The target is a response regulator transcription factor from Micrococcales, possibly a single domain of it.

Target sequence: MAAVRSHYEVLPGLTPREREILDHVVAGRTYGEIARTLVVSEKTVGSHISNMLRKTGAANRLDLFRLATRPVDGTPRPSS

Starting nanobody, numbered sequentially along the chain: EVQLVESGGGLVQAGGSLRLSCVASGITFEFDDLAWYRQPPGNERDWVATIKDDRLNYADSVKGRFTVSRDNAKNTLYLQMNSLEPEDTATYYCWDVRNRIWGQGTLVTVSS

Computed backbone of the complex, before any changes:
């Protein structure tokens, strides 16, 4: 089963909370929708997304979405 | 095909400096998003820095000590590491964000 790798692993070095929020970004949800689902403020959601933009070089949420939703098949993985 | 090869790692004393290189081959000299990551022994791979065009972003733990630069004539990305601490000991990897390609890594060991 190839599903042991999620398409979100193509954005390495994210914190667990950033990965959780990324799931919602991939689902196309707005800041408000994410905030309601995770029971946090929109500012908190924005901070996590901003950190992801810093790490990935993504220009905005749409770019982050595009990076996260590209096919993951065949992508090399970091391993130790 | 794109290949990234890191070099410049080694043993250095705390307070010292080291410059890592990442040479890209199989593609143009320009990468949209390139990043440095590091994996300390027995730990997860951590983000260090990202360069996109003229924007530079650093992890808080390295800000002010590490500098990323690019030499387009050599198709090379650099990581200048100053004021090294034992906690900087790790295998350092170059990562092409858009192509999703890792280099093989270069080991940096910082001794006290």
């Amino acid at each position: 089963m190839a599903a042991v790798r999620s398409h979100y692993e193509v954005l390495p070095g994210l914190t667990p909370r950033e990965r959780e929020i990324l799931d919602h970004v991939v689902a196309g949800r707005t800041y408000g929708e994410i905030a309601r689902t995770l029971v946090v403020s929109e500012k908190t959601v924005g901070s996590h997304i901003s950190n992801m933009l810093r790490k990935t070089g993504a220009a905005n949420r749409l770019d982050l979405f595009r990076l996260a939703t590209r096919p993951v098949d065949g992508t090399p993985r970091p391993s130790s | 095909e794109v290949q990234l090869v890191e070099s410049g790692g080694g043993l250095v004393q705390a307070g010292g400096s080291l410059r890592l290189s990442c040479v890209a081959s199989g593609i143009t000299f320009e990468f949209d998003d390139l990043a440095w990551y590091r994996q300390p022994p027995g730990n997860e791979r951590d983000w260090v820095a990202t360069i996109k065009d003229d924007r530079l972003n650093y992890a808080d733990s390295v800000k002010g000590r590490f500098t990323v630069s690019r030499d387009n004539a050599k198709n090379t990305l650099y990581l200048q590491m100053n004021s090294l601490e034992p906690e900087d000991t790790a295998t350092y990897y170059c990562w092409d964000v858009r192509n999703r390609i890792w280099g093989q890594g270069t080991l940096v060991t910082v001794s006290s």

Every structure and binding effect described here is predicted by computation, not measured.

Trial 1 changes the nanobody's Val97 to His and Arg100 to Trp, both in CDR3. Val97 packs on the target's Leu67, while Arg100 lies against target Val10 and Arg70 and hydrogen-bonds to the backbone of Leu67, Arg70 and Pro71. The variant scores far below the starting design. No reliable binding arrangement emerges, perhaps because tryptophan cannot reproduce arginine's hydrogen bonds, though His97 may share the blame.

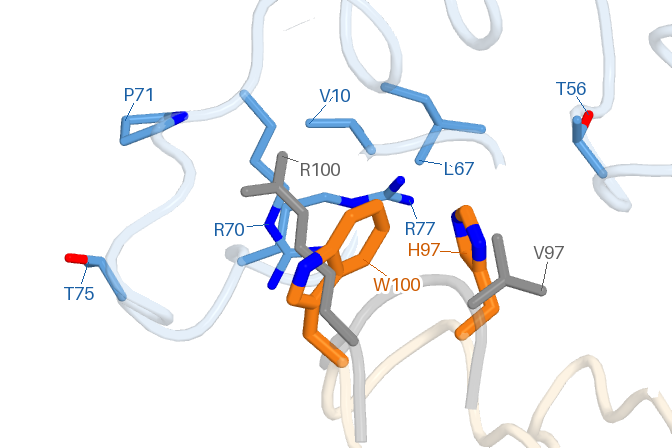
Val97 to His and Arg100 to Trp near target Val10, Leu67 and Arg70, with old side chains gray, new ones orange and target residues blue. Dashes in these pictures mark polar contacts in a single prediction; some don't hold up in repeat predictions, and the text doesn't count them.

Trial 2 moves to CDR2, with Thr50 to Glu and Arg55 to Thr. Thr50 rests on the target's Lys55 and hydrogen-bonds to its backbone, and the binder's Arg55 bonds to the backbone of target Gly57. The calculation strongly disfavors the pair and cannot place the binder with confidence. Either mutation could remove a hydrogen bond to this stretch of target backbone.

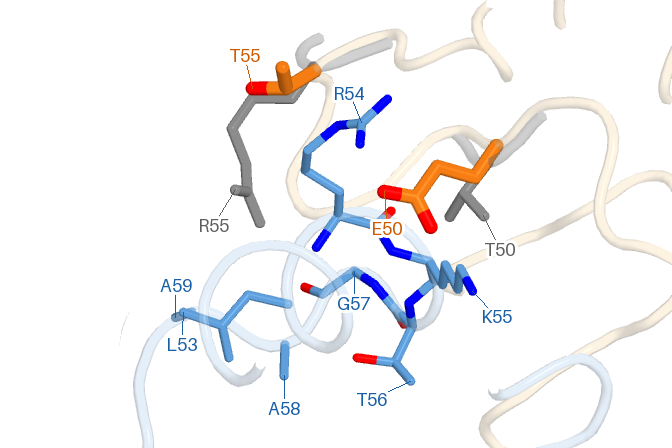
Thr50 to Glu and Arg55 to Thr, laid onto the earlier design's pose beside target Lys55 and Gly57.

Trial 3 combines Thr50 to Ser, at the contact with target Lys55, and Arg100 to Phe, at the contact with target Val10, Leu67 and Arg70. This design underperforms badly in silico, and its position on the target is uncertain. Serine keeps a hydroxyl but lacks threonine's methyl group, and phenylalanine's ring has no hydrogen-bond donor, so either loss could matter.

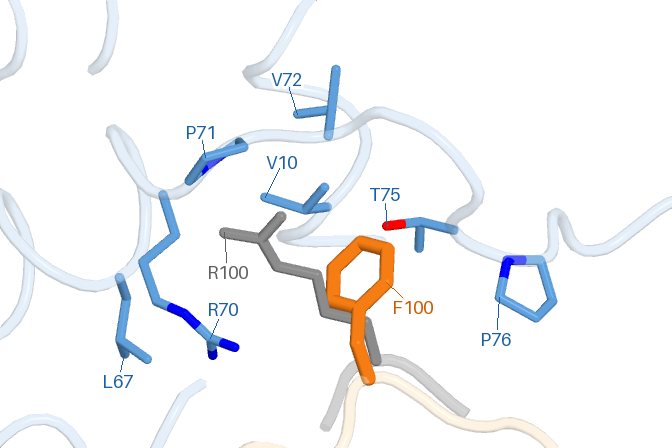
Arg100 to Phe, laid onto the earlier design's pose near target Val10, Leu67 and Arg70.

Trial 4 takes Tyr58 to Gly in CDR2 and Arg98 to Thr in CDR3. Tyr58 bonds through its backbone to target Arg54. Arg98 forms a salt bridge with target Asp63, packs on Leu67 and offers a backbone hydrogen bond to Arg70. A much weaker binder is expected, with no dependable pose. Glycine may loosen the backbone that meets Arg54, but its effect cannot be separated from that of Thr98.

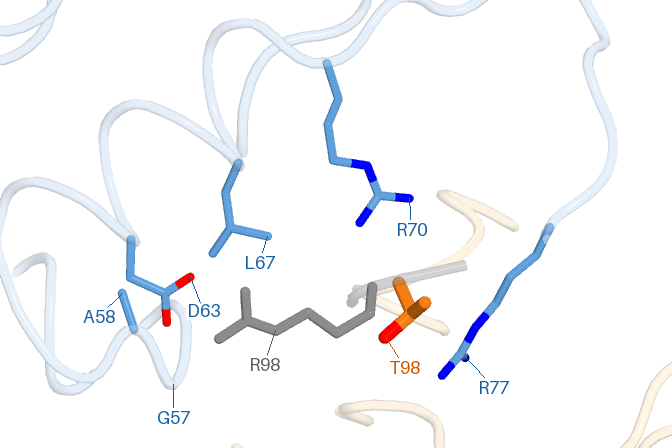
Arg98 to Thr, with target Asp63, Leu67 and Arg70.

In trial 5, Asp33 goes to Ile in CDR1 and Trp95 to Leu in CDR3. The old residues pack on target Gly57 and Pro12, respectively. The variant outperforms the start in silico and becomes the best design so far. Ile33 packs on target Thr56 and Leu67, a surface that plausibly suits a hydrocarbon better than a carboxylate, and Leu95 still meets Pro12. The pose also shifts: the binder's Asp60 gains a salt bridge with Arg54, its Tyr37 leaves Pro12, and its Arg98 gives up Asp63 and packs against the like-charged Arg70. Neither mutation can take sole credit.

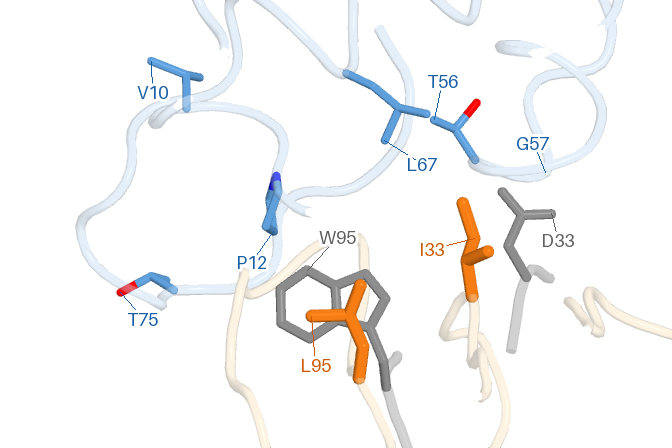
Asp33 to Ile and Trp95 to Leu, with target Pro12, Thr56, Gly57 and Leu67.

With Ile33 and Leu95 carried forward, trial 6 changes Asn57 to Val in CDR2 and Arg100 to Gly. Asn57 packs on target Arg54. Arg100 now bonds to the backbone of target Val10 and Leu67 and lies against Val10, Pro12 and Val72. The result scores below the best design so far. Val57 still packs on Arg54, whereas Gly100 only grazes Glu9 and Pro12, making the missing arginine side chain the likelier cause.

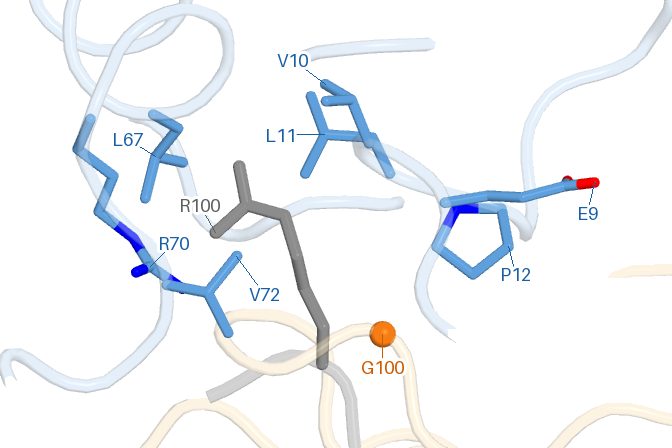
Arg100 to Gly, with target Glu9, Val10, Pro12, Leu67 and Val72.

Trial 7 pairs Ala59 to Pro in CDR2 with Leu95 to Gly. Ala59 only brushes target Arg54, and Leu95 covers target Pro12. These mutations are disfavored by the calculation. Neither new residue keeps a lasting contact, and the binder shifts, bringing its Tyr37 onto Pro12 but taking Ile33 off Leu67 and costing Thr50 its packing on Lys55. Glycine probably leaves a gap over Pro12, and proline may also strain CDR2.

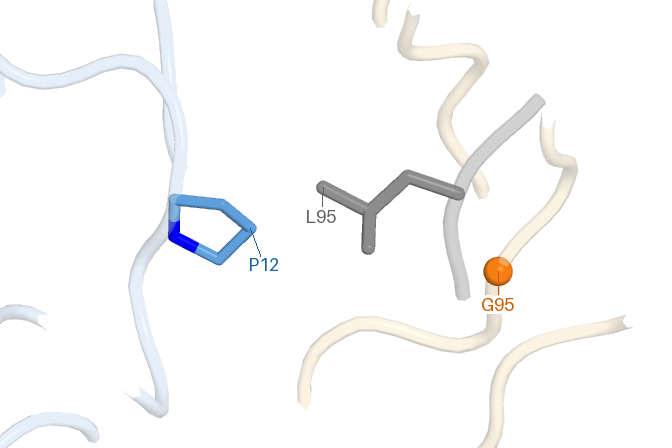
Leu95 to Gly, opposite target Pro12.

Trial 8 tests Asn57 to Glu, beside target Arg54, and Arg98 to Phe, where the arginine packs on target Leu67 and Arg70. The variant scores about level with the best design so far and is not kept. Glu57 adds a salt bridge with Arg54, while Phe98 keeps the packing, removes the like-charge pairing and bonds to Arg70 through its backbone. These apparently helpful contacts do not explain the flat result, but they suggest that position 98 can do without arginine.

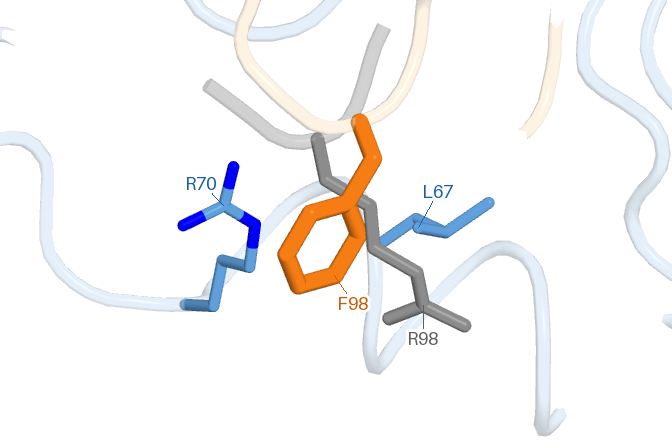
Arg98 to Phe, with target Leu67 and Arg70.

Trial 9 changes Leu95 to Ala and Asn99 to Val in CDR3. Leu95 sits on target Pro12, and Asn99 lightly touches target Arg70 and Gly74. This design is expected to be a weaker binder. Neither replacement holds a steady contact. The binder's Tyr37 returns to Pro12, but Arg98 loses its packing on Leu67, and Arg100 loses both Pro12 and its bond to Leu67. As with glycine, the side chain at 95 seems too small to reach Pro12.

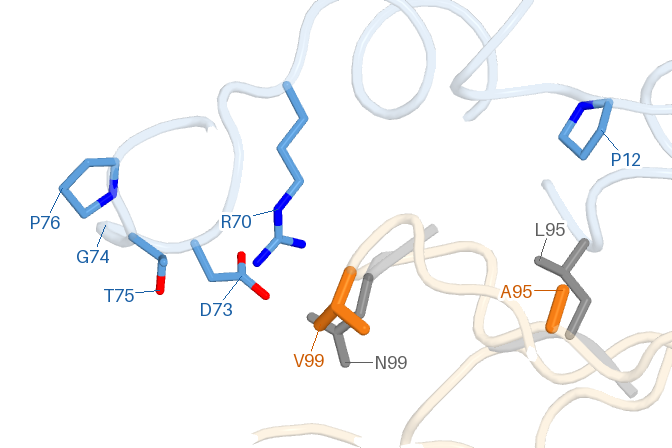
Leu95 to Ala and Asn99 to Val, with target Pro12, Arg70 and Gly74.

In trial 10, Leu95 goes back to Trp and Val97 goes to Phe. At this stage they pack on target Pro12 and Thr56, respectively. The calculation favors the pair, giving a new best design so far. Trp95 spans target Val10 and Pro12, and Phe97 packs on Leu11 and Thr56 while its backbone bonds to Arg70. The binder's Tyr37 regains Pro12 and its Asn57 bonds to the Arg54 backbone, although Arg98 loses its packing. The two rings probably cover this hydrophobic patch more fully. Tryptophan's return also hints that Ile33 drove the gain in trial 5.

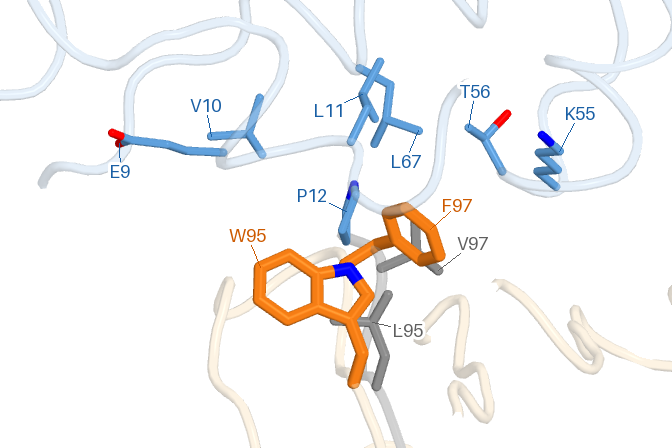
Leu95 to Trp and Val97 to Phe, with target Val10, Leu11, Pro12 and Thr56.

Building on Ile33, Trp95 and Phe97, trial 11 changes Thr50 to Ala and Tyr58 to Ile. Thr50 still packs on and bonds to target Lys55, and the Tyr58 backbone bonds to target Arg54. The variant falls far below the best design so far in silico, without a trustworthy pose. Alanine lacks threonine's hydroxyl, and isoleucine may disturb the backbone at 58. Both positions look sensitive, although neither has been changed alone.

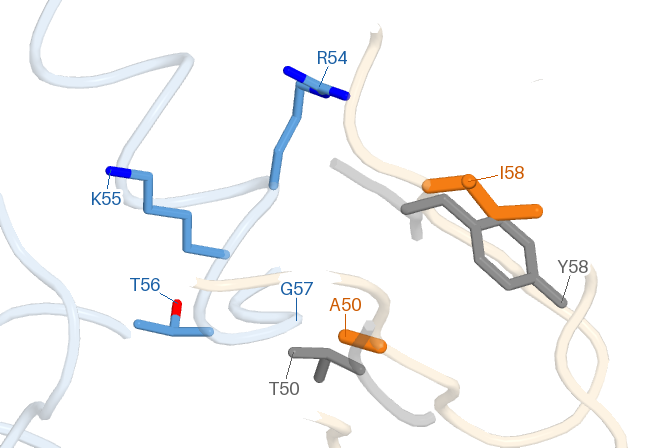
Thr50 to Ala and Tyr58 to Ile, with target Arg54 and Lys55.

Trial 12 introduces Ala59 to Asp and Arg98 to Asp. Ala59 skims target Arg54, and Arg98 now holds only a backbone hydrogen bond to target Arg70. A stronger binder is predicted, and it becomes the best design so far. Both aspartates make the same contacts as their predecessors. Elsewhere, the binder's Trp47 bonds to the Lys55 backbone, the Arg100 backbone bonds to Arg5, and Phe97 adds packing on Pro12 while losing its bond to Arg70. Added negative charge may suit this arginine-rich surface, though neither aspartate forms a salt bridge.

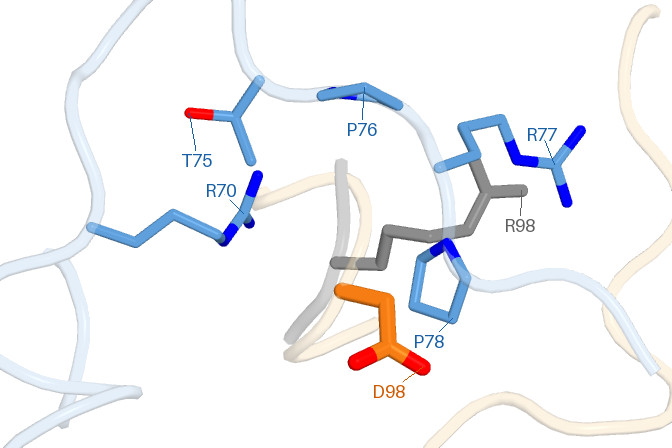
Arg98 to Asp, with target Arg70 and Arg77.

Keeping both aspartates, trial 13 takes Phe31 to Tyr in CDR1 and Phe97 to Trp. Phe31 has no regular contact with the target, whereas Phe97 packs on target Leu11, Pro12, Lys55 and Thr56. The calculation disfavors this variant by a wide margin. Tyr31 stays clear of the target, Trp97 trades packing on Lys55 for a bond to its backbone, and the binder's Arg100 loses its bond to Arg5. The larger ring may fit poorly, but such modest contact changes hardly explain so large a drop.

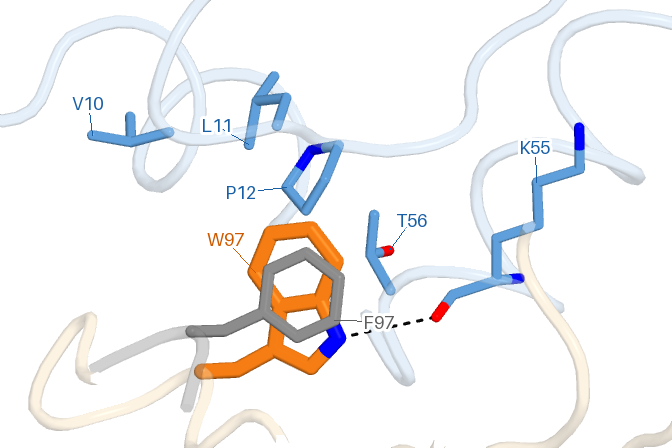
Phe97 to Trp, with target Leu11, Pro12, Lys55 and Thr56.

Trial 14 makes the mutations Asp32 to Glu in CDR1 and Asn57 to Thr. Asp32 forms a salt bridge with target Arg77, and Asn57 packs on target Arg54 and bonds to its backbone. The design underperforms in silico. Thr57 preserves the Arg54 contacts, but Glu32 only grazes Arg77. The binder's Arg55 loses its bond to Gly57, Phe97 comes off Pro12, and Arg100 lets go of Arg5. These scattered losses may add up, and either mutation could cause them.

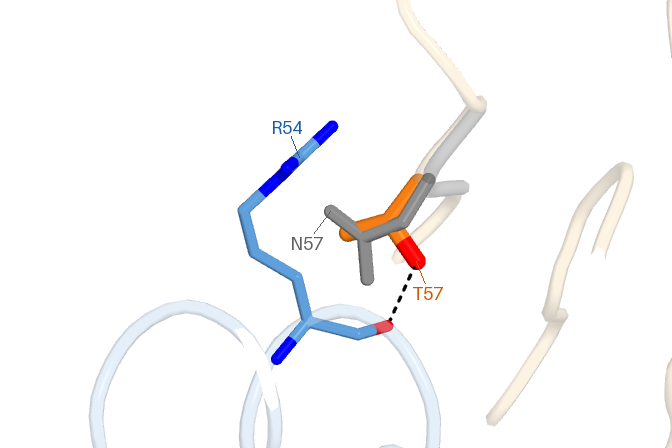
Asn57 to Thr, beside target Arg54.

Trial 15 changes Asp32 to His and Asn99 to Glu. Both old residues meet target Arg77, the first by a salt bridge and the second by packing. The calculation finds little difference, so the best design so far stands. Neither new residue stays in contact with the target, and the binder's Ile33 loses its packing on Gly57. Arg77 thus appears dispensable, which argues against the lost salt bridge alone explaining trial 14.

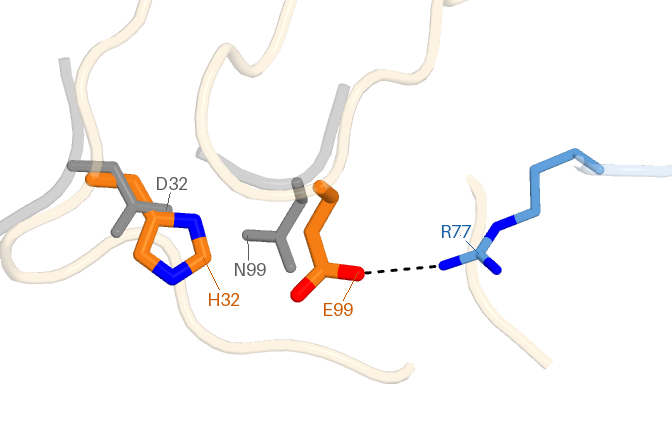
Asp32 to His and Asn99 to Glu, with target Arg77.

Trial 16 takes Phe31 to Asp and, in CDR2, Lys52 to Arg. Neither old residue touches the target consistently. Predicted binding is essentially unchanged, and the mutations are not kept. Asp31 remains out of contact, while Arg52 packs on target Gly57, bonds to its backbone and forms a salt bridge with Asp63. The cost of taking these charged groups out of water may offset the new contacts.

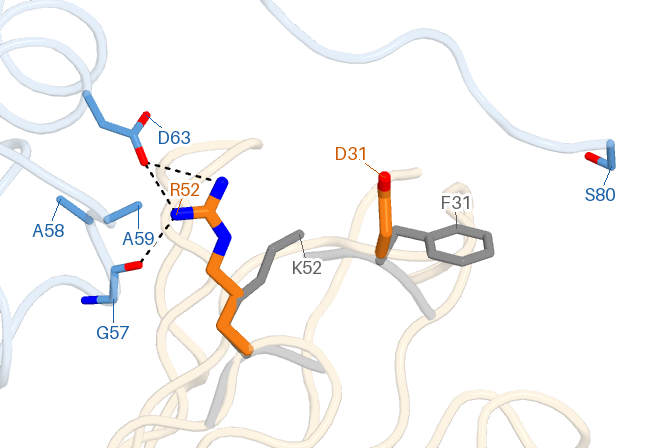
Phe31 to Asp and Lys52 to Arg, with target Gly57 and Asp63.

The best design overall comes from trial 12 and carries Asp33 to Ile, Ala59 to Asp, Val97 to Phe and Arg98 to Asp. It scores far above the start, and its modelled interface is moderately confident.

Final sequence: EVQLVESGGGLVQAGGSLRLSCVASGITFEFDILAWYRQPPGNERDWVATIKDDRLNYDDSVKGRFTVSRDNAKNTLYLQMNSLEPEDTATYYCWDFDNRIWGQGTLVTVSS

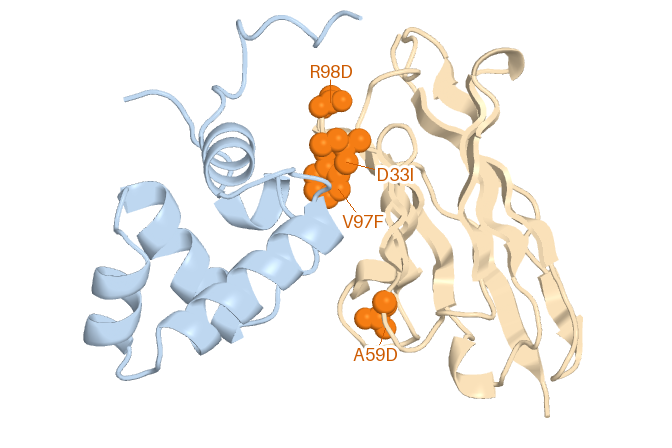
The final complex, with the target pale blue, the binder pale orange and the side chains that differ from the start as orange spheres.

For this target, the predictions favor hydrophobic cover over Val10, Leu11, Pro12, Thr56 and Leu67. The binder supplies it with Ile33, Phe97 and a large side chain at 95, backed by framework residues Tyr37 and Trp102 on Pro12. They also favor hydrogen bonds to the target backbone from Arg54 to Gly57, made by the binder's Trp47, Thr50, Arg55 and Asn57, and a long hydrogen-bond donor, Arg100, reaching the backbone of Leu67 and Arg70. Acidic residues at binder positions 59, 60 and 98 appear to suit the nearby target arginines.

The calculations argue against glycine or alanine at 95, histidine or tryptophan at 97, and replacing Thr50, Tyr58 or Arg100, though each inference rests on paired mutations. Designs with added salt bridges from binder positions 52 or 57 show no predicted gain, and contact with the target's Arg77 looks optional.